# Changing a minibinder for a YdeN-like protein, residue by residue

A leucine on one strand of the target, a YdeN-like protein, offers both its backbone for hydrogen bonding and its greasy side chain for packing. Nearby lies a helix that mixes hydrophobic and charged residues. Our 88-residue minibinder spans both features.

The target sequence: MNVFIFHGTMGSPEGNWFPWLKQQLTNQGIKVYVPRFPTPEGQSLESWLKVFEPYQKCVNQDSVFVGHSMGSGFFLRLLEERTNPIKAAILAAPFDGFIGEEPYDTLNKSFIDHPFNWEKIKKNCPKFTVVAGDDDPYVALKFSQSVADGLGVKLNLIKGGKHLGETLRKFPEVLVEIKLLKENNN

The starting binder: MSTYLVKFILERDKKGTHTIDVAEVDPGVPATIVLDGQTLTLTFESKSDKKVKVKQAGKPSVEVKVGSTVELKLDDGKKLLVSVSPNE

Predicted complex (target, then binder):
Amino acid sequence: MNVFIFHGTMGSPEGNWFPWLKQQLTNQGIKVYVPRFPTPEGQSLESWLKVFEPYQKCVNQDSVFVGHSMGSGFFLRLLEERTNPIKAAILAAPFDGFIGEEPYDTLNKSFIDHPFNWEKIKKNCPKFTVVAGDDDPYVALKFSQSVADGLGVKLNLIKGGKHLGETLRKFPEVLVEIKLLKENNN
Amino acid sequence: MSTYLVKFILERDKKGTHTIDVAEVDPGVPATIVLDGQTLTLTFESKSDKKVKVKQAGKPSVEVKVGSTVELKLDDGKKLLVSVSPNE
Repeated sequence: MNVFIFHGTMGSPEGNWFPWLKQQLTNQGIKVYVPRFPTPEGQSLESWLKVFEPYQKCVNQDSVFVGHSMGSGFFLRLLEERTNPIKAAILAAPFDGFIGEEPYDTLNKSFIDHPFNWEKIKKNCPKFTVVAGDDDPYVALKFSQSVADGLGVKLNLIKGGKHLGETLRKFPEVLVEIKLLKENNN
Repeated sequence: MSTYLVKFILERDKKGTHTIDVAEVDPGVPATIVLDGQTLTLTFESKSDKKVKVKQAGKPSVEVKVGSTVELKLDDGKKLLVSVSPNE
């Protein structure tokens, strides 16, 4: 099993809970990739696809995707176009449209200016977990609910979670999901 | 001795929505959790490398396979999903 961690708009591999999660998983012998995407400067679906290209050879049926915010939206675009499925995906504070917040709507445009093909996405991943804070100041709950509905899964609320971002140095809910995947599916 | 990471999913009244929480618990030690304003005390006893007994005072114990999920019915009729993984 290997894990890919996808940061969001204005994020980085060193941000939020990503270093903590990488350390927890590495301590368990899990290989972890945390690609560095251009943001805010040079951010687009195309530029993020270019950065991800060398990682594609490491993605397989035992891969787990973990995304935060637009990092989740990016990997949904990856899943639309795959021919071979991954193992599972975990989406933290995802959204599928314009959230009414600048500069985010402008920076995110190429990721969300057309509908997600949920049927193609679900063909390429058999298990999704969607989590959101119940008080997110940027992403209204309806957007994370829309993603959960499209994926055919229930939305999991974290009370007081906000954007599940800069205020979290640890994210045990995500770690537990990955551990349960390891225990159940070897 | 290793701890467990225990995931709790509380079924909400809203369709398609859950509340999630996680606790680190010591095997055999009563753990207190607060879900939807109510306090629960549960004990997670190791039965084998792969099996955990979930105990709540005044209720029958339930067994869960490590990495599996068990459903508990709360006194208010809500469903609590409990999953256990090793924290090592």

All structures and binding effects here come from a model, so experiments could tell a different story.

That leucine is L157. The binder's second strand pairs with the target's backbone there and at L155, while its first and eighth strands meet the target helix around V176, K179 and L180. Each round makes one change to the binder and compares it with the baseline, the best design so far.

## Round 1: H to I at position 18

What happens when isoleucine replaces histidine in the binder's pairing strand?

Result: Predicted affinity falls sharply, and H18 stays.

H18 rests against the target's K154 and forms backbone hydrogen bonds with L155 and L157. With isoleucine, the model cannot place the binder reliably. A hydrophobic side chain that branches close to the backbone may fit poorly here.

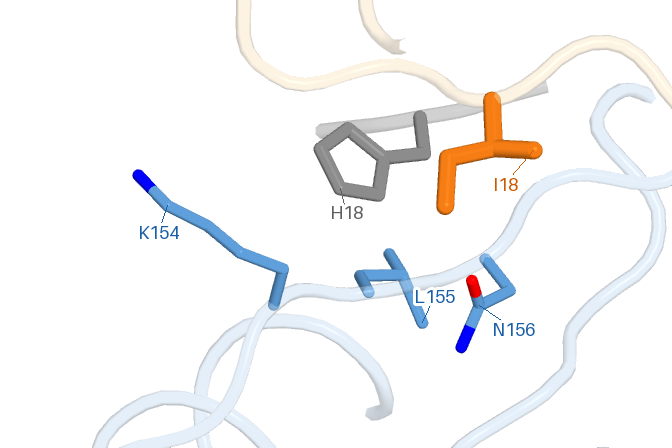
H to I at position 18, with the old side chain in gray, the new one in orange, and target residues K154, L155 and N156 in blue. The close-ups each come from a single predicted structure, whose polar contacts are dashed; the text counts only contacts that most of the models share.

## Round 2: V to L at position 22

Farther along that strand, how does leucine compare with valine?

Result: There is a large fall in predicted affinity, so the baseline keeps V22.

Valine nestles against P172, E173 and V176 on the target helix. The leucine variant yields no dependable structure of the complex. Both residues are hydrophobic, which suggests that the trouble is leucine's extra length or different shape.

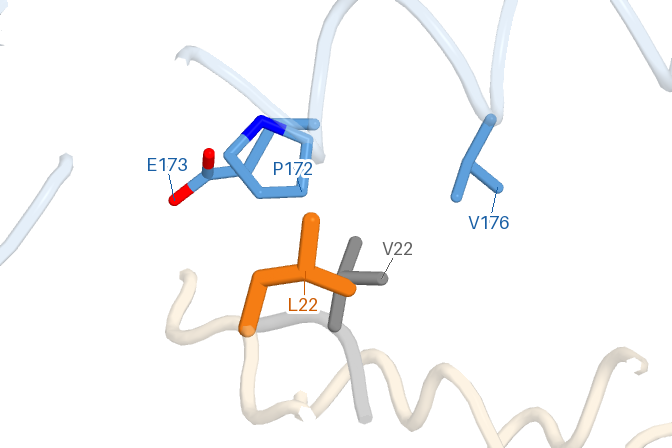
V to L at position 22, beside the target's P172, E173 and V176.

## Round 3: R to L at position 12

What does exchanging a binder loop's arginine for leucine do?

Result: Predicted affinity falls steeply, and the change is dropped.

R12 lies against the target's L157. Leucine might seem a natural partner for another leucine, but the variant's placement is uncertain. Arginine's long reach or its charge may supply something that leucine lacks.

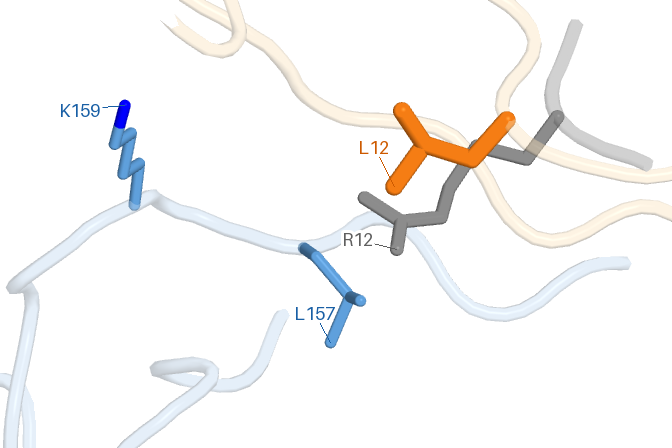
R to L at position 12, with the target's L157 and K159.

## Round 4: E to K at position 88

Does reversing the charge of the binder's terminal residue matter?

Result: Predicted affinity holds about level, and E88 remains.

The backbone of E88 hydrogen-bonds to the target's Q28, whereas lysine only grazes Q28 and K179. Chain ends are often mobile, so that bond probably contributes little.

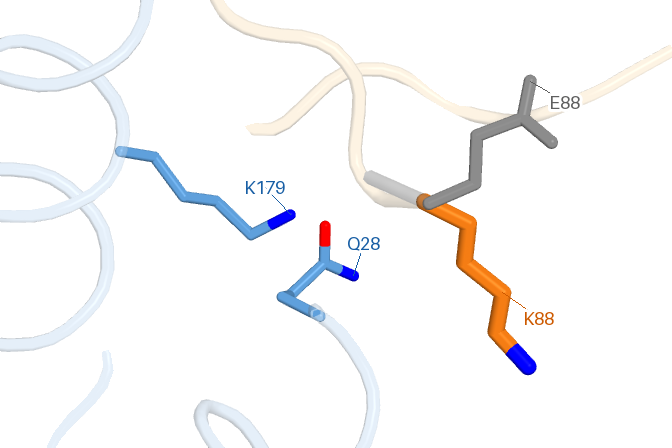
E to K at position 88, near the target's Q28 and K179.

## Round 5: S to W at position 85

What if tryptophan takes the place of serine on the binder's eighth strand?

Result: Predicted affinity is essentially unchanged, so the baseline stands.

S85 only brushes the target's V176, K179 and L180. Tryptophan presses against V176 and L180 and hydrogen-bonds to E183. Meanwhile, the binder's L5 loses its packing with target L175, and its K7 and S83 lose theirs with target L180. The big ring's gains appear to be offset by its neighbors' losses.

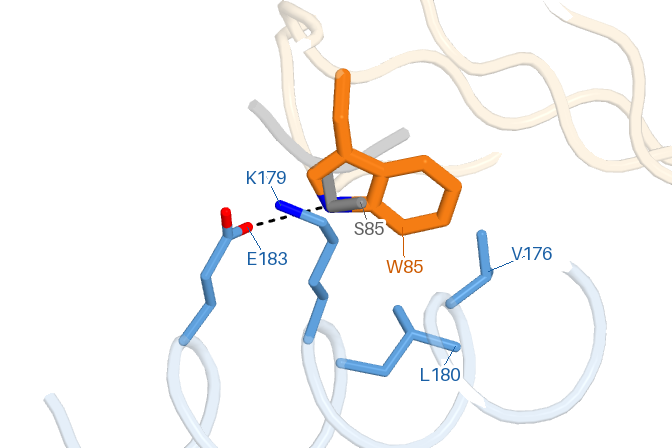
S to W at position 85, facing the target's V176, K179, L180 and E183.

## Round 6: T to D at position 19

How does the pairing strand respond to aspartate in place of threonine?

Result: Predicted affinity falls, and T19 is retained.

T19 makes only glancing contact with the target's L157, and the variant has no trustworthy bound position, so contacts do not explain the fall. One possibility is that threonine supports the strand's shape, which aspartate generally favors less.

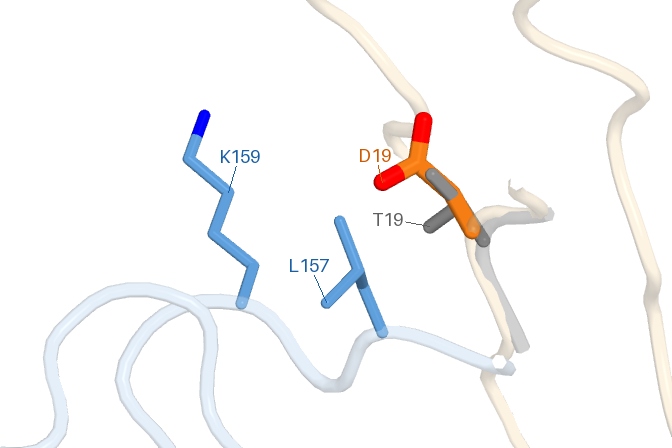
T to D at position 19, alongside the target's L157 and K159.

## Round 7: L to A at position 5

On the binder's first strand, what follows from swapping leucine for alanine?

Result: Predicted affinity falls a long way. L5 stays.

Leucine reaches the target's L175 and K179, and with alanine the model finds no convincing way to seat the binder. A lone methyl group is probably too short to cover this part of the helix.

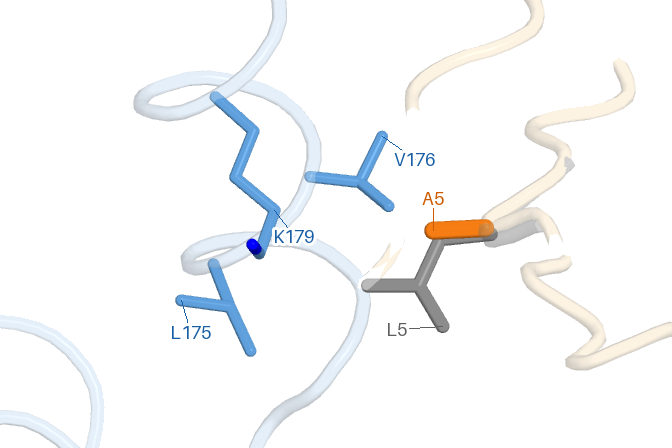
L to A at position 5, overlaid on the baseline's pose, with the target's L175, V176 and K179.

## Round 8: I to S at position 20

What is the effect of serine instead of isoleucine in the pairing strand?

Result: The fall in predicted affinity is large, and serine is set aside.

I20 sits among the target's N156, I158 and E173 while its backbone bonds to L157. The serine variant cannot be positioned with confidence. Serine has the same backbone groups, so the likely cost is lost hydrophobic packing.

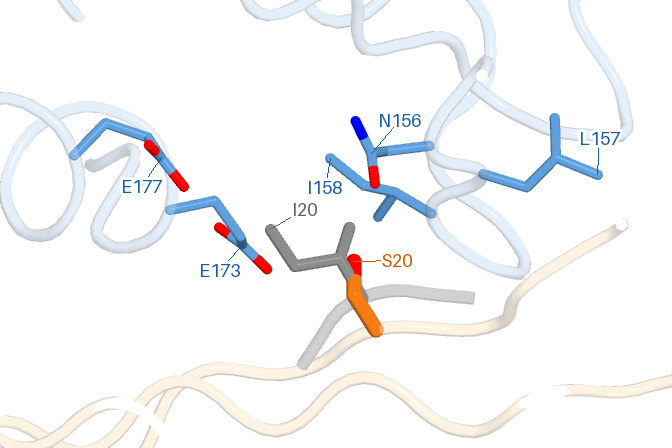
I to S at position 20, overlaid on the baseline's pose, with the target's N156, L157, I158 and E173.

## Round 9: I to L at position 20

How does leucine fare at the same spot?

Result: Predicted affinity rises, and L20 joins the baseline.

Leucine keeps isoleucine's partners on the target, packing against N156, I158 and E173 and pairing its backbone with L157. The contacts therefore leave the gain unexplained. These side chains are isomers, so moving the branch outward may simply improve the fit.

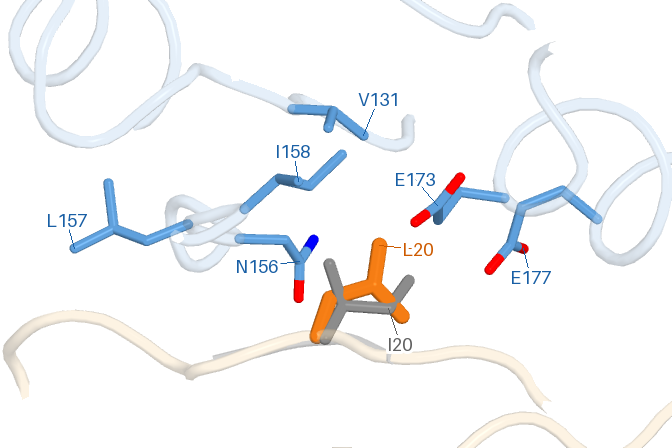
I to L at position 20, among the target's V131, N156, L157, I158 and E173.

## Round 10: G to P at position 16

What does proline do in place of glycine, in the loop just before the pairing strand?

Result: The change brings a rise in predicted affinity, and P16 is carried forward.

In the current baseline, G16 only skims the target's K154 and L155. Proline settles against the target's Q145. Its ring also restricts the backbone, which may hold the loop in a shape ready for pairing.

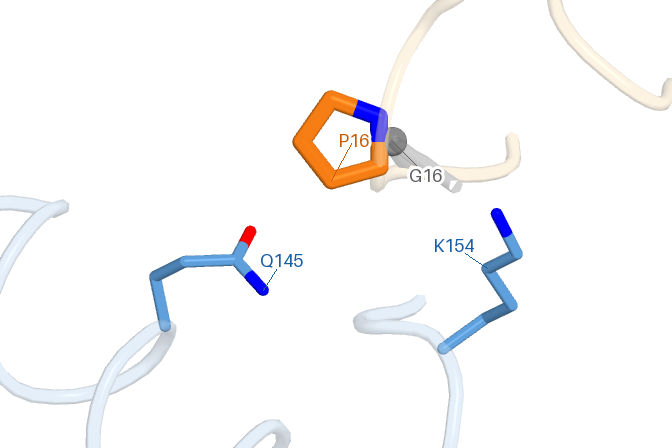
G to P at position 16, near the target's Q145 and K154.

## Round 11: L to R at position 20

What happens if the binder's new leucine becomes arginine?

Result: Predicted affinity falls heavily, so L20 stays.

Leucine's packing with the target's N156, I158 and E173 gives way to an unreliable model of the complex. Although E173 could in principle attract a positive charge, the serine and arginine results together suggest that this spot needs a medium-sized hydrophobic group.

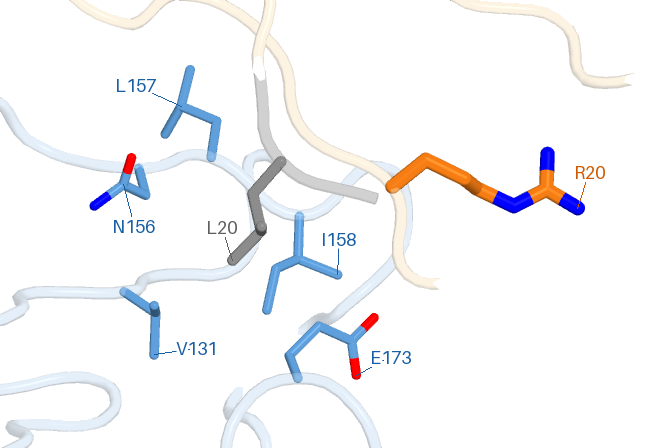
L to R at position 20, overlaid on the baseline's pose, with the target's V131, N156, I158 and E173.

## Round 12: H to S at position 18

How does serine compare with the pairing strand's histidine?

Result: Predicted affinity rises, making S18 part of the baseline.

Serine preserves the backbone bonds to the target's L155 and L157 but gives up histidine's packing against K154. The binder's L5 also loses its packing with target L175. These losses do not account for a gain. Given isoleucine's showing in round 1, a small polar residue may let the strands pair more comfortably.

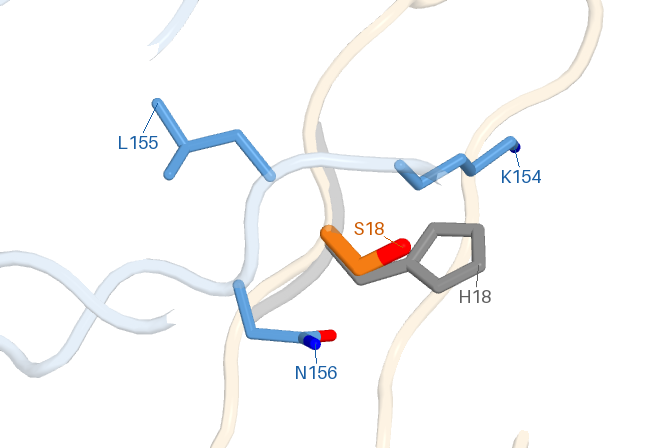
H to S at position 18, beside the target's K154, L155 and N156.

## Round 13: E to S at position 11

What comes of replacing a glutamate on the binder's first strand with serine?

Result: Predicted affinity falls far below the baseline's, and E11 is kept.

In this baseline, E11 forms a salt bridge with the target's K154. The variant has no clear binding arrangement. Serine is short and neutral, so losing the charge pair is a plausible cause.

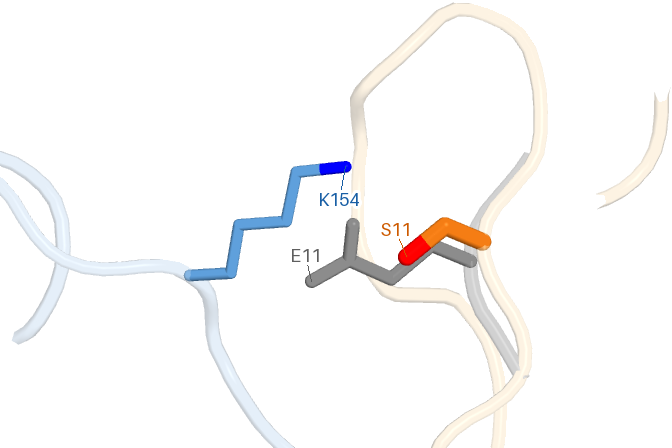
E to S at position 11, overlaid on the baseline's pose, with the target's K154.

## Round 14: S to V at position 85

Back on the eighth strand, what does valine do in place of serine?

Result: Predicted affinity rises, and the baseline takes on V85.

Serine's faint contact with the target helix becomes real packing against K179 and L180, without the neighboring losses seen with tryptophan. Valine seems large enough to reach the helix yet small enough to avoid crowding, and it generally suits strands.

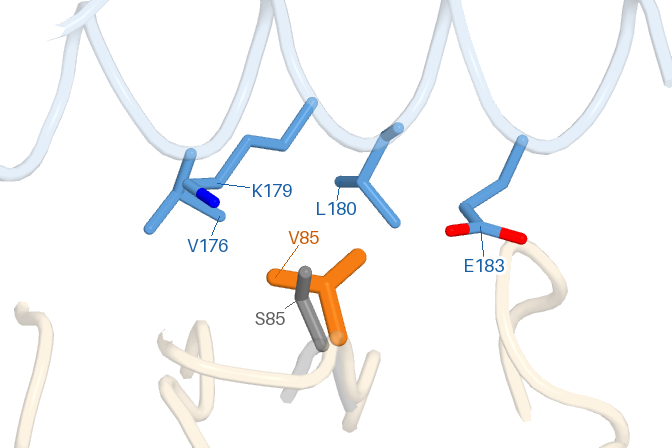
S to V at position 85, facing the target's V176, K179, L180 and E183.

## Round 15: P to E at position 86

One residue along, what if proline becomes glutamate?

Result: Predicted affinity hardly moves, and P86 remains.

In this baseline, proline lightly touches the target's K179 and E183. Glutamate's backbone hydrogen-bonds to K179, and the binder's V85 gains packing with target V176, but its V66 loses packing with target E183. These shifts may roughly cancel.

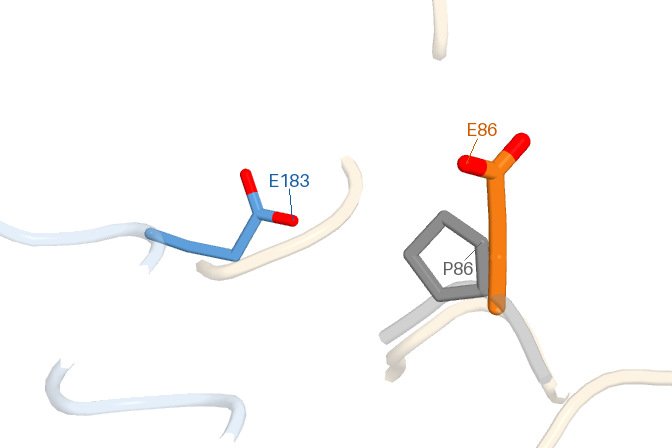
P to E at position 86, near the target's E183.

## What this target wants from a binder

The best design comes from round 14. It combines G to P at position 16, H to S at position 18, I to L at position 20 and S to V at position 85. Its predicted affinity is far above the starting binder's, and its interface is modelled with confidence.

Its sequence: MSTYLVKFILERDKKPTSTLDVAEVDPGVPATIVLDGQTLTLTFESKSDKKVKVKQAGKPSVEVKVGSTVELKLDDGKKLLVSVVPNE

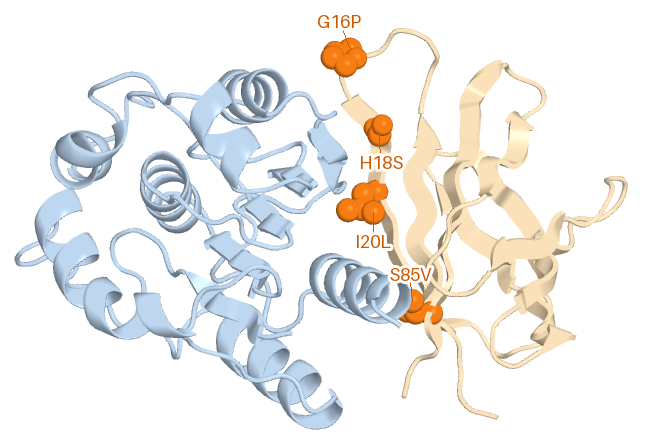
The whole final complex, with the target in pale blue, the binder in pale orange, and side chains that differ from the start as orange spheres.

The predictions favor a binder strand paired with the target's L155 and L157. Along it, they prefer a small polar serine at position 18, threonine over aspartate at 19, hydrophobic leucine at 20 and compact valine at 22. Ahead of that strand, they favor a negative E11, a long, charged R12 and a rigid P16.

Against the target helix, the predictions favor moderate hydrophobic side chains at the binder's L5 and V85. The binder's K7 also packs there and forms a salt bridge with target E177, though no round tests it.

The changes to avoid, by these predictions, are shrinking L5 to alanine, removing the charge at 11 or 12, putting isoleucine at 18, making 20 polar or charged, and lengthening V22. Tryptophan at 85, glutamate at 86 and lysine at 88 bring no predicted benefit.